Side-chain changes in a minibinder against a Bacteroidales YubB ferredoxin-like domain

The starting design was an 81-residue helical minibinder, modelled against a YubB ferredoxin-like domain-containing protein from Bacteroidales. All structures and binding effects here came from computation rather than measurement.

Target sequence: MPNWCSTAYVIEGNAKEVKSLYELMRGLQERKEPSVENGFGTSWLGCLVDGLAGDWNKTYCRGDWSNLEMNGDNLQFTTETAWSPCNEVFDLVCEKFPSLHYYYQAEEPGCVFYQTNDSEGTYFPDRYLVDLCTADDKYYFEYFQDTKTLFDWLGEIAGKPIQSMEDAETLGEEWEKENSDAYCYINEFTIVN

Starting binder: SSMTFAEKFRELMKQRNYYMHIYRKYRRENPDFDPMDLADEMGLDELRDYLDENNDDYFDSDDDLFQFVLAKILQKLVFKR

Co-folded model of the target and the binder:
Amino acid sequence: MPNWCSTAYVIEGNAKEVKSLYELMRGLQERKEPSVENGFGTSWLGCLVDGLAGDWNKTYCRGDWSNLEMNGDNLQFTTETAWSPCNEVFDLVCEKFPSLHYYYQAEEPGCVFYQTNDSEGTYFPDRYLVDLCTADDKYYFEYFQDTKTLFDWLGEIAGKPIQSMEDAETLGEEWEKENSDAYCYINEFTIVN
Amino acid sequence: SSMTFAEKFRELMKQRNYYMHIYRKYRRENPDFDPMDLADEMGLDELRDYLDENNDDYFDSDDDLFQFVLAKILQKLVFKR
Repeated sequence: MPNWCSTAYVIEGNAKEVKSLYELMRGLQERKEPSVENGFGTSWLGCLVDGLAGDWNKTYCRGDWSNLEMNGDNLQFTTETAWSPCNEVFDLVCEKFPSLHYYYQAEEPGCVFYQTNDSEGTYFPDRYLVDLCTADDKYYFEYFQDTKTLFDWLGEIAGKPIQSMEDAETLGEEWEKENSDAYCYINEFTIVN
Repeated sequence: SSMTFAEKFRELMKQRNYYMHIYRKYRRENPDFDPMDLADEMGLDELRDYLDENNDDYFDSDDDLFQFVLAKILQKLVFKR
């Protein structure tokens, strides 16, 4: 079975096309029955592909959307999808609505998958994610845009200076010797086009 | 509220990862546990109901089912007021 990827999307472009996409997605999710029979429901991404006159049998659409909302001139929502984001769906969106561009941040911790296309950091400026459990069972999960703030924060938790990725790795090894369930993982977001 | 969309997504992921951390720890300490009992302990009634309704025919393990349902429930909890 898949590890589930959580993805946040922001779509911008011509206001008329943004609103048209919003009304399409809203109409689909508000139906009593899904427009295409499926195991996810009315917000299945295949329903969106079908609504765009695409072929959902040939488009990676294993998941659904949630939290659909207009925010000013932008459209925002989240998806839960198998293993990776269903960006083929949103590539089709941009083909059908040529002024639209999508930005996303995708996270699938099981496969250590962290990715964004927002190279400018306009909507998704995070670049690092720390996931850790100390030797005394304190759990932390925090986002950072740079290593300086990350290392300062980690140093406060560790009670000593952390100045490099190597220092953080050593810290995790020290904690693991005291408690085999302890760890310190620093993950970097892959920036893609 | 004044939380941005990105802040809501971070909160979603923080909560999802916190509960998955608790789940994995509990499973390590109690290898015969029932995921429904842990859902009750977390106070996530919707998680328990969803687990009952969604047969594990589509999932290879209780971890996969728990992760899927937790992600769905937390989407609603974090983004709803």

The binder's helix 1 lay across the target's strands, running from Phe5 and Phe9, both against target Ala8, to Lys25 and Arg28, which paired with target Asp137 and Asp181. Helix 4 and the preceding loop met the target's N-terminus and the region around its Thr78 and Glu80. Each design was built on the current lead, initially this one.

(1) With F5M and F68W, binding was expected to stay level with the current lead. In helix 1, Met5 kept the phenylalanine's contacts with target Ala8, Val10, Gln76 and Phe77, exchanging Thr78 for Phe124. In helix 4, Trp68 rested against target Trp4, as Phe68 had. Both changes preserved nonpolar bulk, which may explain the tolerance; neither was kept.

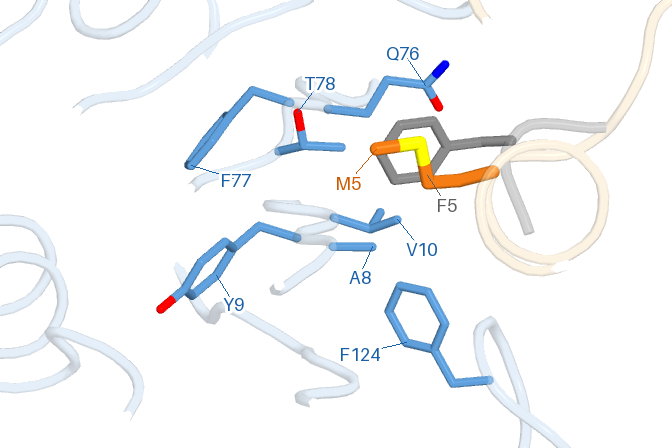
F5M near target Ala8, Val10 and Phe77, with the old side chain gray, the new one orange and target residues blue. Each close-up shows one of several predicted models, with close polar atoms joined by dashes; the discussion ignores those that don't recur across predictions.

(2) F9L, in helix 1, was predicted to be an affinity-reducing change. Phe9 had covered target Ser6, Thr7, Ala8 and Glu107, whereas leucine reached only Ala8 and Phe124. A broad, flat ring probably covers these small strand residues better than a branched chain. Phe9 stayed.

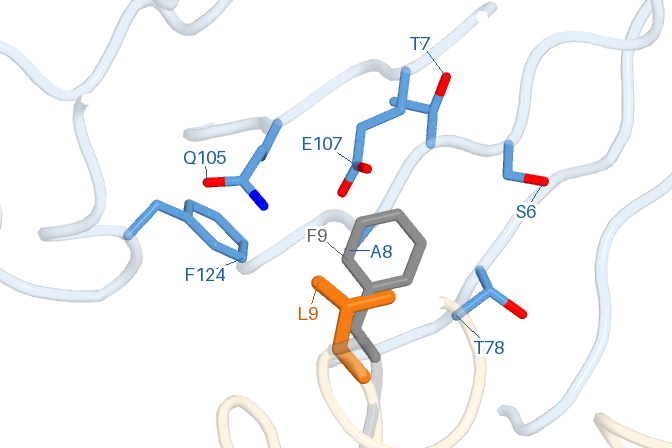
F9L with target Ser6, Thr7, Ala8 and Glu107.

(3) The computed affinity of K14E came out even with the current lead. In helix 1, Lys14 had touched target Phe141 and Tyr143 and formed a salt bridge with Glu142; glutamate retained only Phe141. Since reversing the charge made little difference, the bridge seemed dispensable. The lead was unchanged.

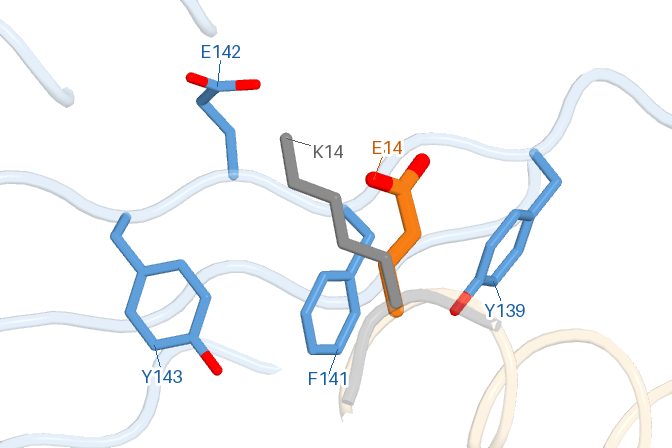
K14E with target Phe141, Glu142 and Tyr143.

(4) R28K was expected to leave binding about where it was. Lysine preserved this helix 1 position's salt bridge with target Asp181 but lacked the arginine's additional packing there. Either positive side chain apparently served, and Arg28 remained.

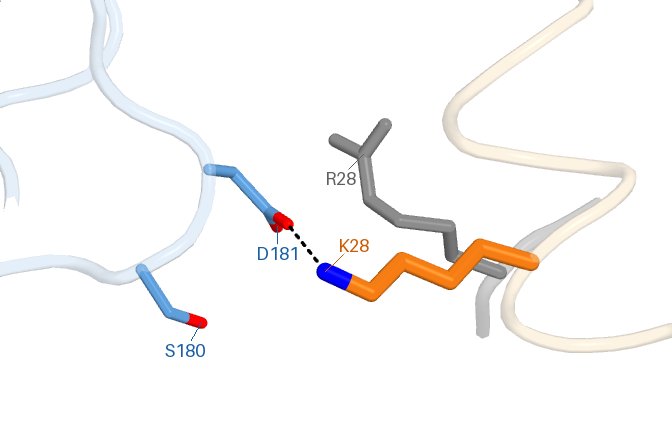
R28K with target Ser180 and Asp181.

(5) Q67M with F79L, both in helix 4, was modelled as affinity-neutral. Met67 gave up the glutamine's hydrogen bond to the target's Trp4 backbone and only grazed that residue. Leu79 kept the phenylalanine's contact with target Asn67 but lost Thr78. New contacts elsewhere, including binder Phe9 with target Thr78, may have compensated. The pair was not adopted.

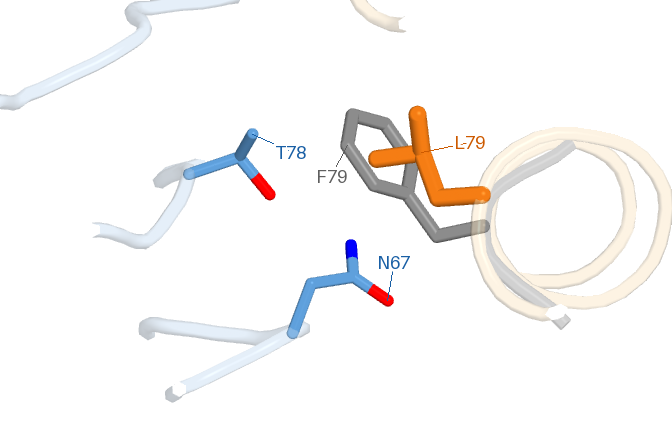
F79L with target Asn67 and Thr78.

(6) For Y58H, predicted affinity was on a par with the current lead. Tyrosine and histidine at this loop position both merely brushed target Met1, so there was apparently little to gain or lose. Tyr58 was retained.

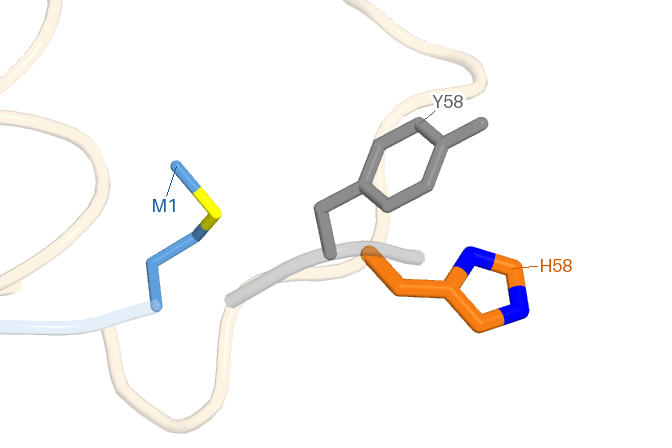
Y58H with target Met1.

(7) Once K14H was introduced, binding was expected to hold steady. Like glutamate earlier, histidine kept target Phe141 while losing Tyr143 and the salt bridge with Glu142. This strengthened the inference that binder position 14 did not need a positive charge. Lys14 stayed.

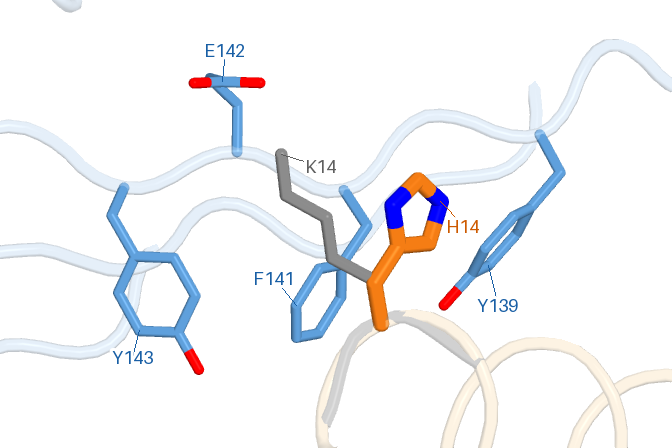
K14H with target Phe141, Glu142 and Tyr143.

(8) K25R, in helix 1, was predicted to enhance affinity. Lysine had paired with target Asp137 alone, while arginine bridged Asp137 and Asp181, plausibly because its broad guanidinium group can engage neighbouring carboxylates together. Elsewhere, binder Asp64 gained a backbone hydrogen bond with target Trp4, and binder Phe68 met target Phe40. This design became the current lead.

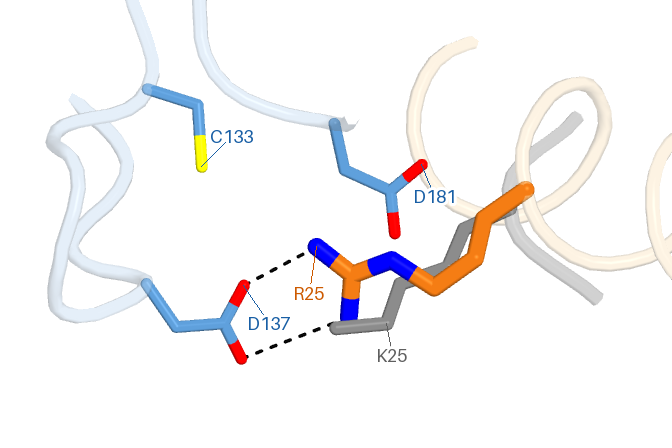
K25R with target Cys133, Asp137 and Asp181.

(9) The modelled affinity of F5Y came out behind the current lead. Tyrosine added hydrogen bonds to the target backbone at Asn67 and Thr78 and touched Glu69, but left Val10. Binder Arg25 also lost its bridge to target Asp181. Given the earlier tolerance of methionine, the hydroxyl may have drawn the ring out of a site that prefers nonpolar groups. Phe5 was kept.

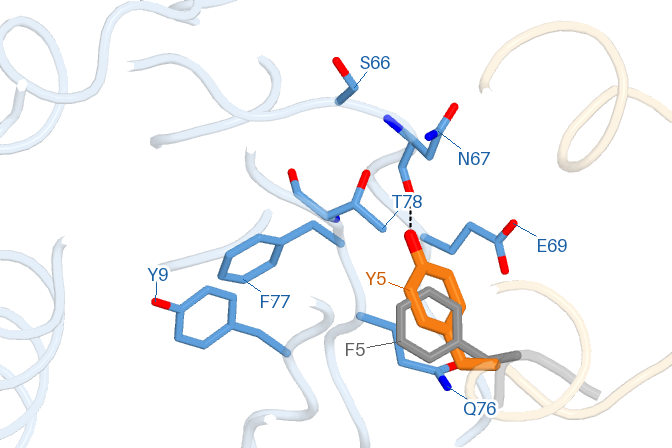
F5Y with target Asn67, Glu69, Phe77 and Thr78.

(10) With R16E and N17K together in helix 1, binding was expected to decrease. In the current lead, Arg16 hydrogen-bonded to target Ser6 and paired with Glu80; glutamate kept the hydrogen bond but put a like charge beside Glu80. Lys17 added a salt bridge with target Asp131 and contact with Tyr139 to the asparagine's contact with Phe141. Repulsion may have outweighed these gains, though the changes were not separated. Both were dropped.

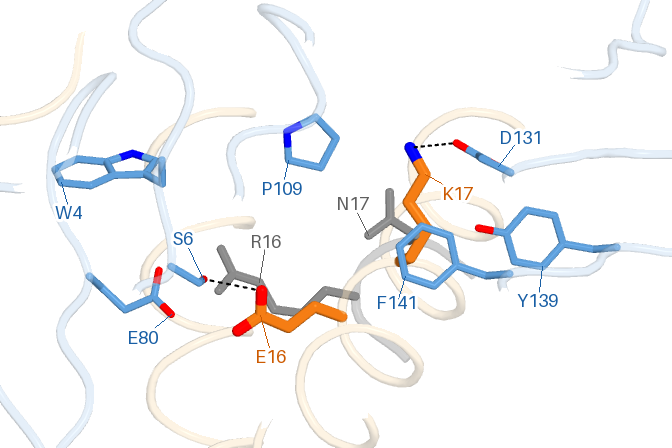
R16E and N17K with target Ser6, Glu80, Asp131 and Phe141.

(11) R16K was computed to be an affinity-enhancing change. Lysine kept the arginine's bonds to target Ser6 and Glu80 and added a hydrogen bond to the Trp4 backbone. Its compact charged tip may fit more easily among these acceptors. Binder Phe59 also gained target Phe40, although binder His21 lost target Tyr139 and its hydrogen bond to Tyr183. The new lead carried K25R and R16K.

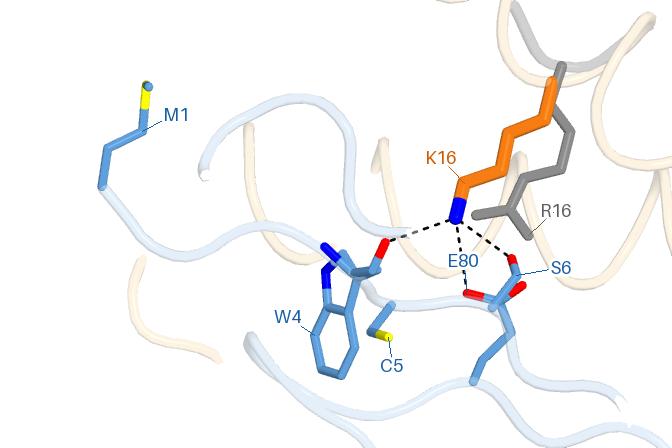
R16K with target Trp4, Ser6 and Glu80.

(12) A71L with Q75M, both in helix 4, fell behind the current lead in predicted affinity. Leu71 added target Trp4 to the alanine's contact with Glu80. Met75 lay against target Ser66 and Glu80, forfeiting the glutamine's hydrogen bonds to Asn67, Thr78 and Glu80, and binder Lys16 lost its salt bridge. Crowding a carboxylate with nonpolar groups was probably costly, but neither change could be blamed alone. Neither was kept.

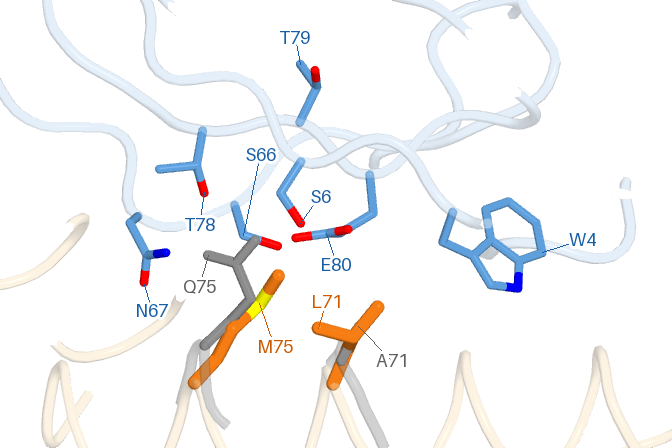
A71L and Q75M with target Trp4, Asn67, Thr78 and Glu80.

(13) With N17S, binding was expected to match the current lead. Serine still touched target Phe141 and gained a hydrogen bond to Asp131. Losses elsewhere, including the bond from binder Lys16 to the target's Trp4 backbone, may have offset this. Asn17 remained.

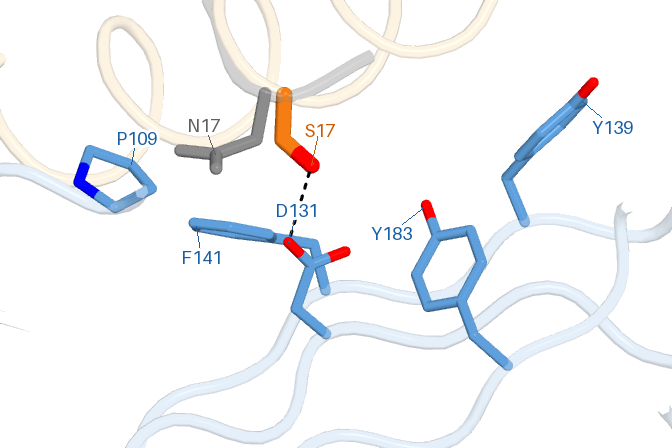
N17S with target Asp131 and Phe141.

(14) K16F was modelled as affinity-reducing. Phenylalanine made no lasting contact with the target, so the lysine's bonds to Trp4, Ser6 and Glu80 all disappeared. With the arginine and glutamate results, this suggested that the site wanted a positively charged hydrogen-bond donor. Lys16 stayed.

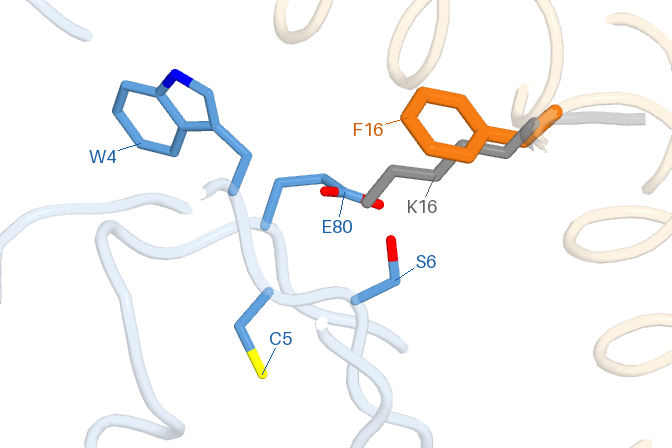
K16F with target Trp4, Ser6 and Glu80.

(15) The predicted affinity of F9Q with M13A, both in helix 1, trailed the current lead. Gln9 kept target Ala8 but lost Ser6 and Thr7. Ala13 touched target Phe141 and Tyr143, without the methionine's reach to Ser6 and Glu107. Reduced nonpolar cover of the strands was the likely cause, consistent with F9L, although the share due to M13A was unknown. The pair was discarded.

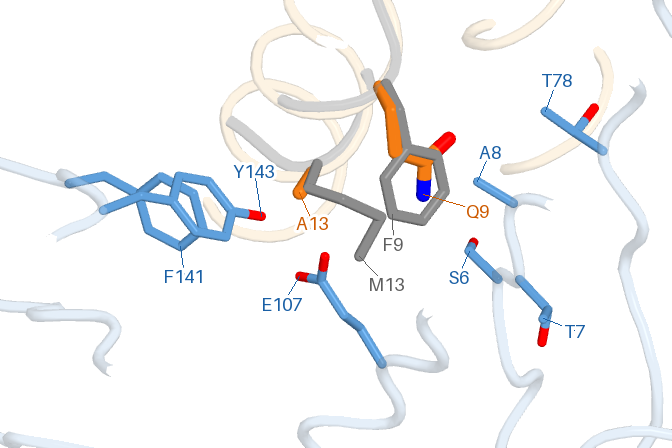
F9Q and M13A with target Ser6, Ala8, Glu107 and Phe141.

(16) With D64E and Q75K, both in helix 4, binding was expected to increase. Glu64 kept the aspartate's backbone hydrogen bond with target Trp4, shifted its packing from Pro2 to Trp4 and formed a salt bridge with Arg62. Lys75 lost the glutamine's bond to target Asn67 but kept Thr78, reached the Thr79 backbone and formed a salt bridge with Glu80. Both plausibly improved charge pairing, though their contributions were not isolated. Both were carried forward.

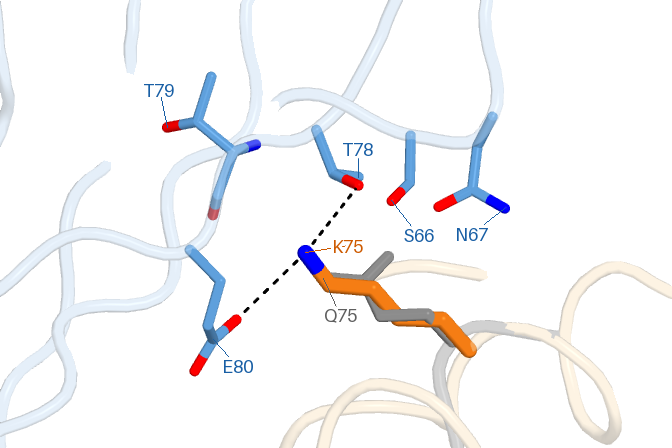
Q75K with target Thr78, Thr79 and Glu80.

That design, carrying R16K, K25R, D64E and Q75K, was the best overall. It was predicted to bind far better than the start, with a confidently modelled interface. In that model, binder Arg25 only rested against target Asp181, so its earlier bridges were an uncertain explanation for its benefit.

Final binder: SSMTFAEKFRELMKQKNYYMHIYRRYRRENPDFDPMDLADEMGLDELRDYLDENNDDYFDSDDELFQFVLAKILKKLVFKR

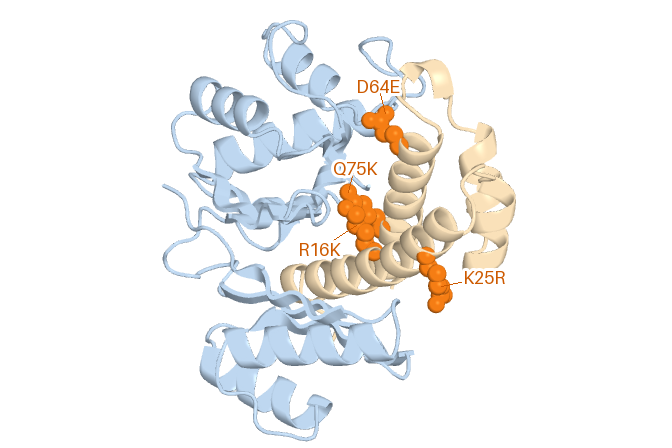
The final complex, with the target pale blue, the binder pale orange and side chains that differ from the start as orange spheres.

For this target, the predictions favored nonpolar cover of the strands around its Ser6, Ala8 and Val10, supplied by binder Phe5, Phe9 and probably Met13. Around this they favored matched charges: lysine at binder position 16 facing target Glu80, arginine at 25 and a positive residue at 28 near target Asp181, and, as a pair, glutamate at 64 and lysine at 75 facing target Arg62 and Glu80. Binder positions 14, 17 and 58 tolerated the single changes tried. The predictions argued against a hydroxyl on the ring at 5, a smaller side chain at 9 and an aromatic at 16 and, less certainly because they came in paired changes, against an acid at 16 or nonpolar bulk beside target Glu80.